The site on RimI, an alphaproteobacterial acetylase of ribosomal protein S18, mixes oily side chains with charges of both signs. A binder has to cover exposed leucine, tyrosine and tryptophan and satisfy the backbone of a β-strand, all without stranding the arginines and carboxylates nearby.

Target sequence: MSAFRTSLRRMQQALLSVRSAKADDIAGLADVYAAAWVHAYRGIIPGRELDRMVRHRGARWWRAAMQRGSGLLVADFEDSVAGYVSYGRNRDASARYSGEIYELYLLPEFQGLGFGRRLFRTAQDDLARRGYASLVVWALAENELATGFYEAMGGKVSGKALEYFGAKVCERVAFKFER

Starting nanobody: QVQLQESGGGLVQPGSSLRLSCAASGFTFSKYNMHWVRQAPGKGPEWVSIIKAKDGSTNYATSVKGRFSISRDNPSKTLYLQMNSLRPEDSAVYYCAREFDLDGDYYDGGSKRLYRGQGTQVTVSS

The two are predicted to dock like this:
């Protein structure tokens, strides 16, 4: 990696802030979701299912999500939503008092810059302040970018699940993280 | 830890019946919608049936409708699949599966995530 690329990456990191989501972020959140889902899941789930998932995540959905009291952080880059992380209590009864990252997405142009790591660590720290000493995240098994990211973050594979997208059934893998 | 243990599979002739059982532990069984999913060799997973927690309503894949019956017993935390008039194309590993989503889950709508068991082999051979 050239010295120029290292300096550019440092400047980009300085322009990023991770903060709580607010109502003005809804359009940006919807855009991140749509772009990240299409980018990550093209060729894994059928296009009609993908479109349905994107349409489901309109402004009403996002307003409800912000009112649930679970965590929702935004990667703010020069007043634009570059990505987000949503997290909270683990939905799996077997992991009581464990936290979960529900979604961690970045717009494609902001991937590979360390922004995902900042979102992850900020969410992990907030989960710890909420009393969750460990956390889990579920990634589609065929999503090599996501599984590679969580492995690089030090996650250990801890389980498998099925995800049902209309008629398509896909596999997810769980990555567990402990303090 | 969520555990789902299927049993009752085996080798049978076409036209036979089998009843699969799934013993559940590690979660409040009565609150979760439950499914059967199957996977034949060399094929992707195929959804078979659902039974809903709230009202006990059921639904089935077209390929098994009228032949298979899903049921549950909440006190014993057991899910069942009664399979009648079995055909060679029903041969697969059958998985008991629990939905992840509960009321208030951030992942509501659009898709359903299922925690699956180890599976039980059903082979229908003449």
């Amino acid at each position: 990696m050239s010295a120029f690329r290292t300096s550019l990456r440092r400047m980009q990191q300085a322009l990023l802030s991770v903060r709580s989501a607010k109502a003005d972020d809804i359009a940006g959140l919807a855009d991140v979701y749509a772009a990240a889902w299409v980018h990550a899941y093209r060729g894994i789930i059928p296009g009609r299912e993908l479109d349905r998932m994107v349409r489901h995540r309109g402004a009403r959905w996002w307003r409800a999500a912000m009112q649930r009291g679970s965590g929702l952080l935004v990667a703010d880059f020069e007043d634009s939503v570059a990505g987000y992380v949503s997290y909270g209590r683990n939905r799996d009864a077997s992991a009581r008092y464990s936290g979960e990252i529900y979604e961690l997405y970045l717009l494609p142009e902001f991937q590979g810059l360390g922004f995902g790591r900042r979102l992850f660590r900020t969410a992990q720290d907030d989960l710890a302040r909420r009393g969750y000493a460990s956390l889990v995240v579920w990634a589609l098994a065929e999503n090599e970018l996501a599984t590679g990211f969580y492995e690089a973050m030090g996650g250990k594979v801890s389980g498998k699940a099925l995800e049902y997208f209309g008629a398509k059934v896909c596999e997810r893998v769980a990555f567990k993280f402990e303090r | 830890q969520v555990q789902l243990q299927e049993s009752g599979g085996g080798l049978v002739q076409p036209g036979s019946s089998l009843r699969l059982s799934c013993a559940a532990s590690g979660f409040t069984f009565s609150k979760y919608n439950m499914h059967w999913v199957r996977q034949a060799p060399g094929k992707g997973p195929e959804w078979v049936s659902i039974i809903k927690a709230k009202d006990g309503s059921t639904n089935y894949a077209t390929s098994v409708k009228g032949r298979f019956s899903i049921s549950r017993d909440n006190p014993s935390k057991t899910l069942y699949l009664q399979m009648n008039s079995l055909r060679p194309e029903d041969s697969a590993v059958y998985y008991c599966a629990r939905e992840f989503d509960l009321d208030g889950d951030y992942y509501d709508g659009g898709s359903k995530r299922l925690y699956r068991g180890q599976g039980t082999q059903v082979t229908v051979s003449s």

Numbering runs sequentially along each chain, not by an antibody scheme. At the start, the binder's CDR3 loop pairs with the target strand at Leu162 and Tyr164, while its framework residues Val37, Pro45 and Trp47 cover target Leu162, Val169 and Tyr164. Each mutant of the binder is compared with its parent, the best design so far. All structures and effects are computed, and none has been measured.

## Arg113→Pro

Arg113 in CDR3 forms salt bridges with target Glu100 and Glu163 and rests on Trp138, close to the target's positive Arg91 and Arg172. Proline is predicted to destabilize the complex. No reliable pose emerges, perhaps because proline both removes the long side chain and constrains the backbone.

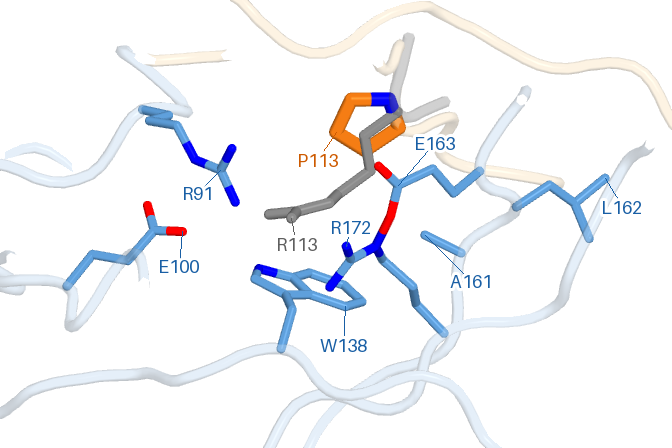
Arg113→Pro, with the old side chain in gray, the new in orange, and target residues including Trp138 and Glu163 in blue. Each close-up shows one of several predicted models, with close polar atoms joined by dashes; the discussion ignores those that don't recur across predictions.

## Asp105→Ser

Asp105 in CDR3 only grazes target Arg68 and Arg91. Serine leaves predicted stability about the same. It finds no lasting partner, though binder Pro45 gains contact with target Leu162, so the carboxylate seems dispensable in this parent.

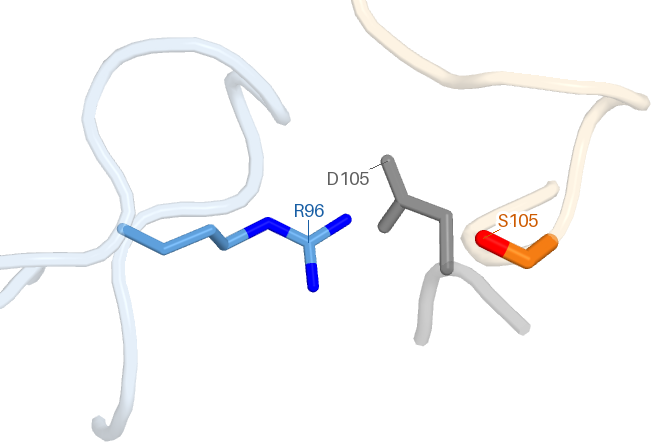
Asp105→Ser near target Arg96, with the old binder overlaid on the new pose.

## Lys112→Trp

Lys112 in CDR3 pairs its backbone with that of target Tyr164. Tryptophan is expected to hurt. The binder can no longer be placed with confidence, and the bulky ring may interfere with strand pairing.

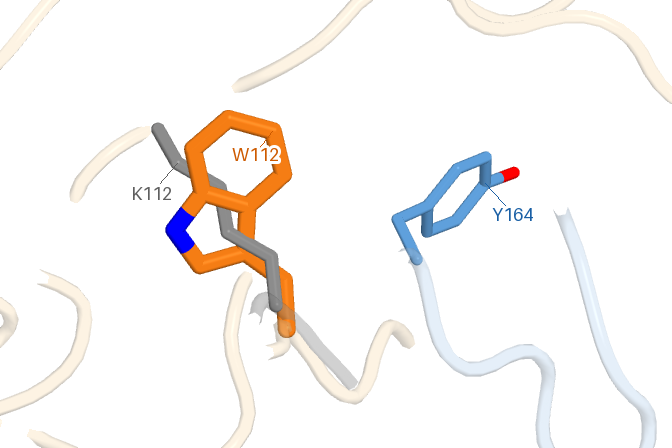
Lys112→Trp beside target Tyr164.

## Tyr32→Asp and Lys112→Glu

Acids replace Tyr32 in CDR1, which has no steady target contact, and Lys112, the backbone partner of target Tyr164. Together they are predicted to destabilize the complex. The pose is uncertain, and this mutant alone cannot assign the blame.

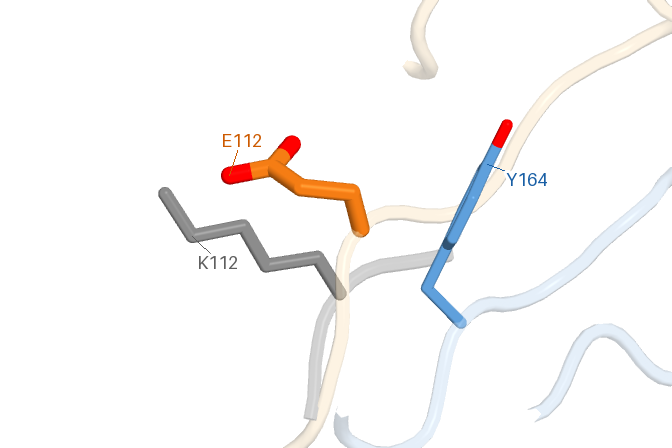
The Lys112→Glu mutation of the pair, with target Tyr164.

## Ser111→Asn

Ser111 in CDR3 hydrogen-bonds to target Glu163 and sits against it and Phe165. Asparagine makes little predicted difference. It keeps those contacts and reaches target Met53, while binder Asp108 gains a salt bridge to target Arg57. The amide apparently substitutes for the hydroxyl.

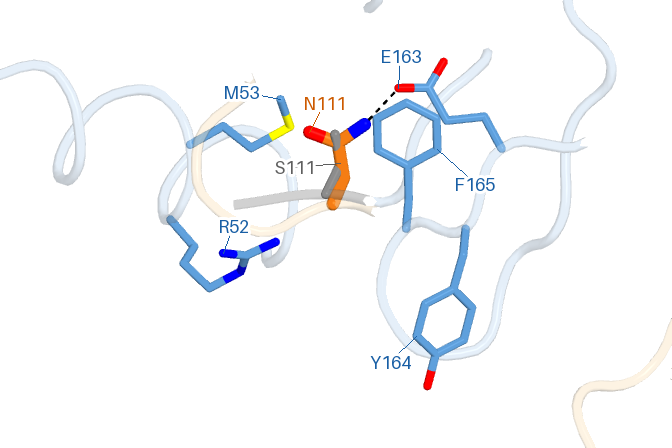
Ser111→Asn among target Met53, Glu163 and Phe165.

## Leu114→Phe

Leu114 in CDR3 meets target Leu162 through both packing and a backbone hydrogen bond. Phenylalanine is expected to be neutral. The bond stays, and the ring moves onto target Tyr164, which binder Trp47 no longer touches, suggesting an even trade.

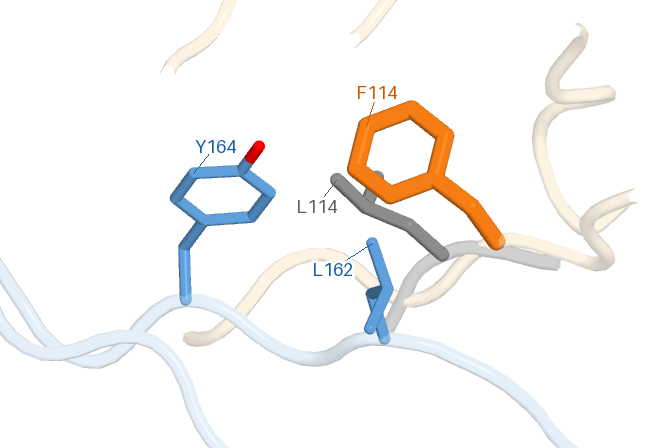
Leu114→Phe with target Leu162 and Tyr164.

## Lys112→Glu

This mutation reverses the charge of Lys112, opposite target Tyr164, with binder Tyr32 left intact. Predicted stability hardly moves. Glutamate keeps the backbone bond and leans on Tyr164, so a positive charge seems unnecessary here. The earlier double mutant probably suffers from Tyr32→Asp or from the combination.

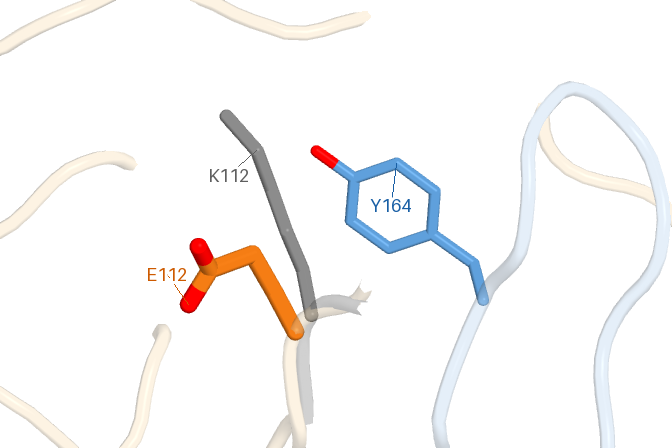
Lys112→Glu next to target Tyr164.

## Tyr107→Asn

Tyr107 in CDR3 lies against target Tyr102 and Glu103. Asparagine is expected neither to help nor to hurt. It merely brushes target His56 and Trp61, but binder Tyr115 gains contact with target Trp138, which may offset the lost packing.

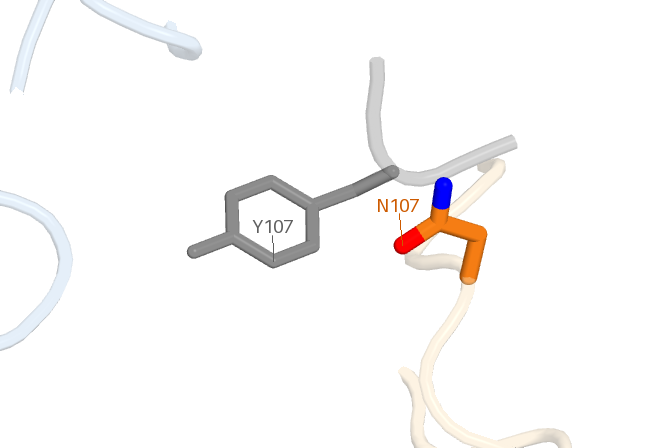
Tyr107→Asn, with the old binder overlaid on the new pose and no target residue near enough to draw.

## Arg98→His

Arg98, at the base of CDR3, forms a salt bridge with target Asp92. Histidine is predicted to stabilize the complex greatly, and this mutant becomes the parent.

His98 has no steady target contact. Binder Phe100 also leaves target Trp138 and Ala161, and binder Arg113 loses its bridge to target Glu100. In return, framework Pro45 reaches target Leu162, and framework Trp47 reaches target Ala167 and Lys168. The shorter side chain may let the framework settle more closely, though the contacts do not fully explain so large a gain.

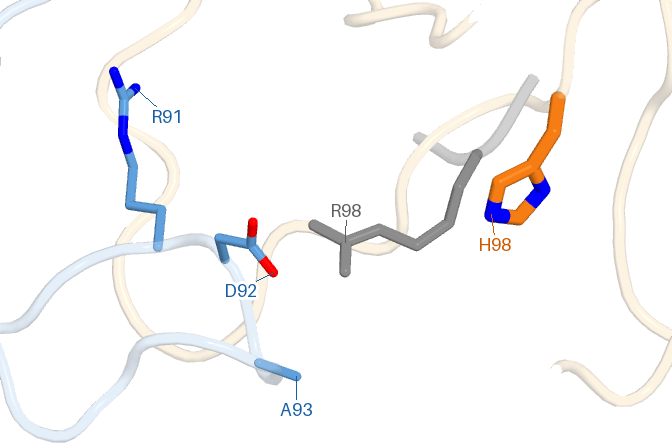
Arg98→His near target Arg91, Asp92 and Ala93.

## Leu102→Tyr and Lys112→Arg

In this parent's CDR3, Leu102 touches target Arg91, while Lys112 both pairs with and rests on target Tyr164. The two mutations are expected to hurt badly. With no dependable pose, neither can be singled out.

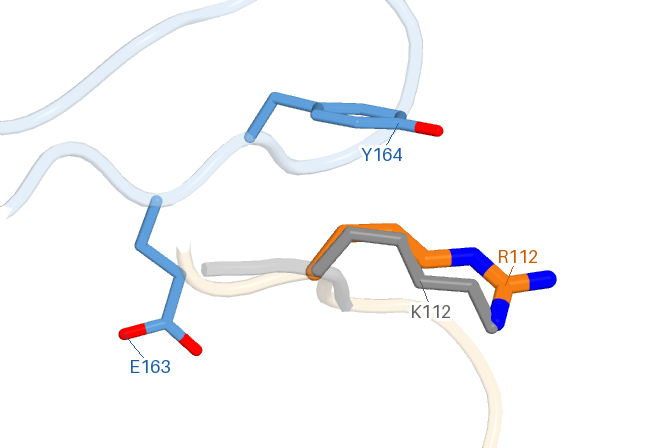
The Lys112→Arg mutation of the pair, with target Glu163 and Tyr164.

## Ser111→Arg

Ser111 holds its hydrogen bond to target Glu163, beside Phe165. Arginine is predicted to destabilize the complex severely. No convincing pose remains. Although its charge complements the glutamate, arginine is probably too long for the space.

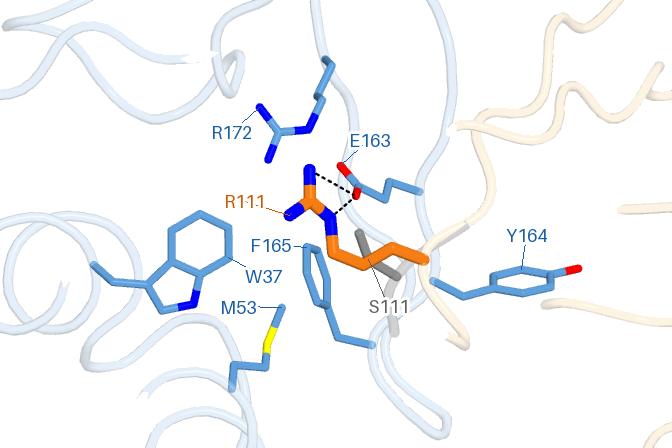
Ser111→Arg amid target Trp37, Met53, Glu163, Phe165 and Arg172.

## Phe100→Met

Phe100 in CDR3 now lies against target Asp92. With methionine, the prediction is essentially unchanged. That contact persists, and binder Asp103 gains a salt bridge to target Arg89 and packing on Arg91. A flexible hydrophobic chain seems to suffice in this parent.

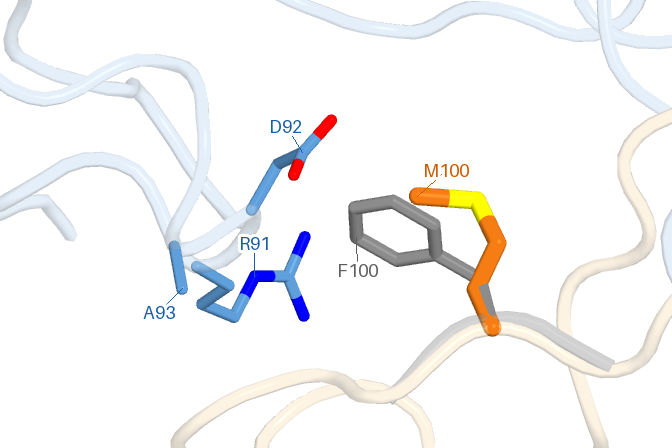
Phe100→Met by target Arg91, Asp92 and Ala93.

## Phe100→His and Arg113→His

Phe100 touches target Asp92, while Arg113 bridges to target Glu163 and covers Trp138 and Ala161. A large destabilization is predicted for the two histidines. The pose is unresolved. Smaller, polar rings may cover this patch poorly, but their separate effects are unknown.

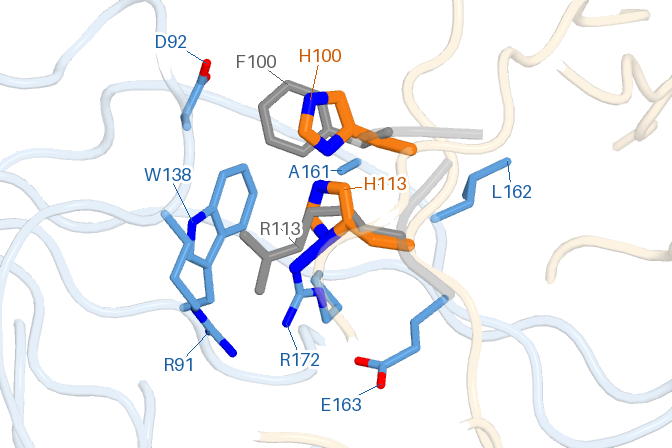
Phe100→His and Arg113→His with target Asp92, Trp138, Ala161 and Glu163.

## Tyr115→His

Tyr115, at the end of CDR3, contacts target Ala161. Histidine is expected to make no real difference. It only skims the alanine, which suggests that this contact contributes little.

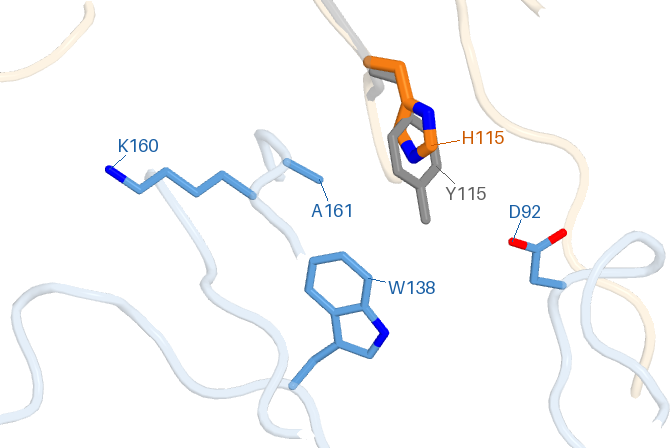
Tyr115→His near target Asp92, Trp138 and Ala161.

## Arg113→Phe

Arg113 bridges to target Glu163 and rests on Trp138 and Ala161, with the target's Arg91 and Arg172 close by. Phenylalanine is expected to help, and it is carried forward alongside His98.

The ring nestles among target Arg91, Trp138, Glu163 and Arg172. Binder Phe100 returns to target Trp138 and Ala161 and adds Arg91, although framework Val37, Pro45 and Trp47 give up some packing. A neutral aromatic face probably suits the tryptophan and arginines while relieving charge repulsion, outweighing the lost salt bridge.

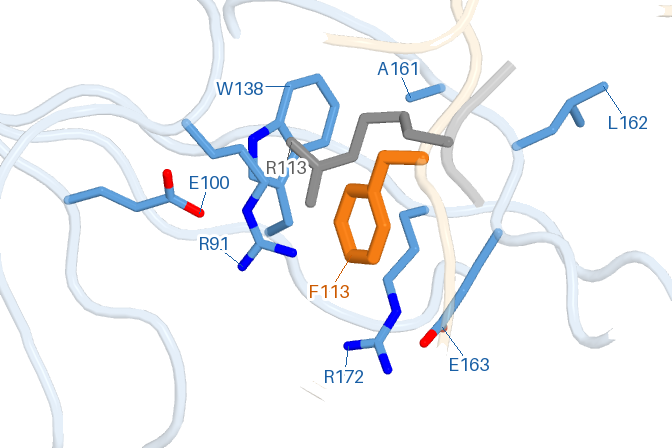
Arg113→Phe among target Arg91, Trp138, Glu163 and Arg172.

## Ser111→Thr

Ser111 still bonds to target Glu163 and touches Phe165. Threonine adds only a methyl group, yet it is predicted to destabilize the complex sharply. The pose shifts, and Thr111 exchanges serine's contacts for a backbone bond to target Tyr164. Binder Gly110 now bonds to Glu163, while binder His35, Trp47 and Phe100 lose packing. Branching next to the backbone likely fits this spot poorly.

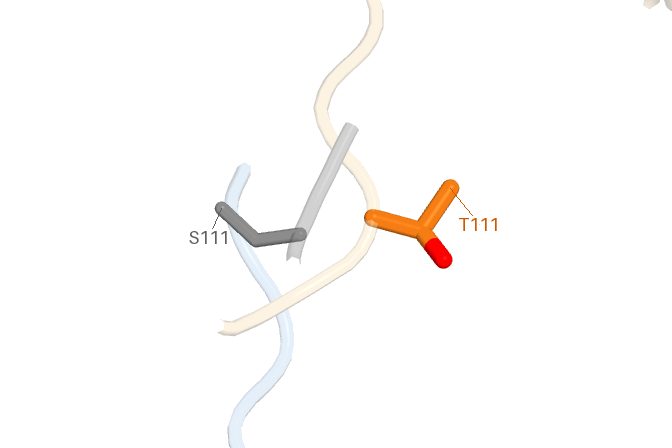
Ser111→Thr, with the old binder superimposed on the new pose and no target residue within drawing range.

## Leu102→Tyr and Lys112→Arg with Phe113

Leu102 has no steady partner in this parent, and Lys112 still pairs with and rests on target Tyr164. This time the pair is predicted to stabilize the complex, and both mutations join the parent.

Binder Tyr102 lies against target Arg91, and Arg112 keeps the backbone bond without the packing. Binder Asp101 gains a backbone bond to target Ala93, and binder Asp103 a salt bridge to target Arg89. Neither mutation can be credited alone. Since the two parents given this pair differ only at position 113, Phe113 may arrange the region around target Arg91 to accept it.

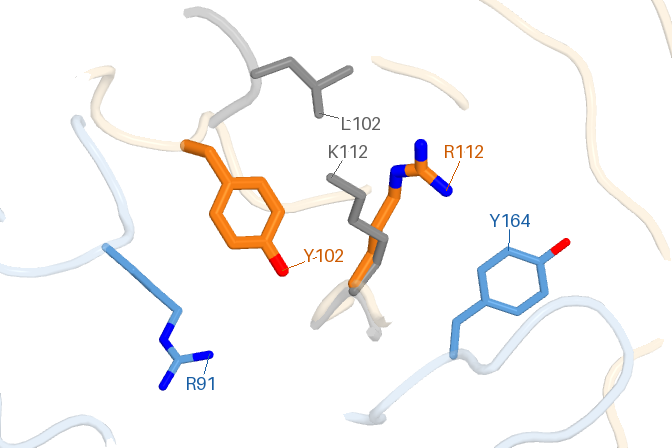
Leu102→Tyr and Lys112→Arg with target Arg91 and Tyr164.

## Arg112→Tyr

Arg112 contacts target Tyr164 through its backbone. Tyrosine is expected to hurt considerably, so arginine stays. The backbone bond survives, the ring meets Tyr164, and binder Tyr106 gains a hydrogen bond to target Arg68. These contacts do not explain the loss, though it echoes the result with tryptophan.

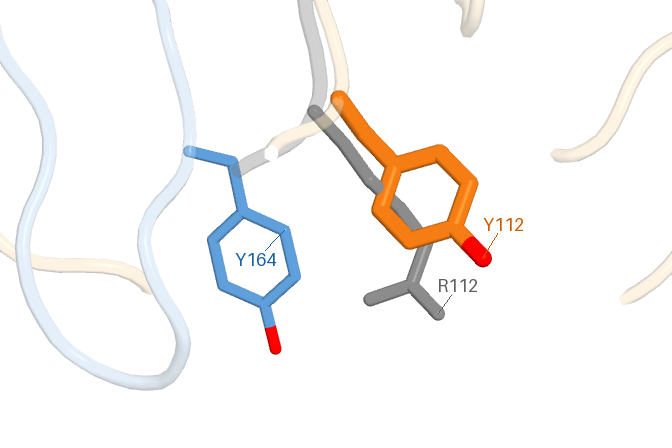
Arg112→Tyr beside target Tyr164.

## The resulting design

The best design carries Arg98→His, Leu102→Tyr, Lys112→Arg and Arg113→Phe. Its interface is modelled with confidence, and its complex is predicted to be far more stable than the starting one.

Final sequence: QVQLQESGGGLVQPGSSLRLSCAASGFTFSKYNMHWVRQAPGKGPEWVSIIKAKDGSTNYATSVKGRFSISRDNPSKTLYLQMNSLRPEDSAVYYCAHEFDYDGDYYDGGSRFLYRGQGTQVTVSS

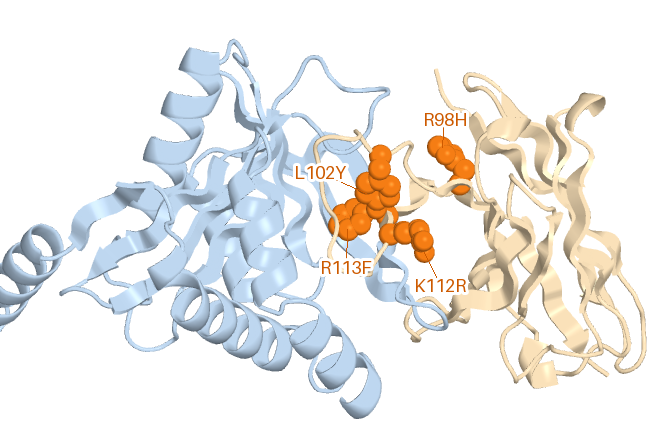
The whole final complex, with the target in pale blue, the binder in pale orange and the mutated side chains as orange spheres.

The predictions favor a binder whose backbone at 112 and 114 pairs with target Tyr164 and Leu162, with its own His35, Val37, Pro45 and Trp47 covering that hydrophobic face. Binder positions 100 to 103 hold the target stretch from Arg89 to Ala93. In the binder, histidine is preferred to arginine at 98, despite the lost salt bridge, and phenylalanine at 113, amid the target's tryptophan and arginines. Position 111 calls for a small polar partner for target Glu163, either serine or asparagine. Binder Tyr102 and Arg112 are favored together, but only with Phe113 in place.

The predictions argue against threonine or arginine at binder position 111, large aromatics at 112, proline at 113, histidines at both 100 and 113, and acids at both 32 and 112. The substitutions tried at 105, 107 and 115 matter little, and an added contact is not in itself a sign of greater predicted stability.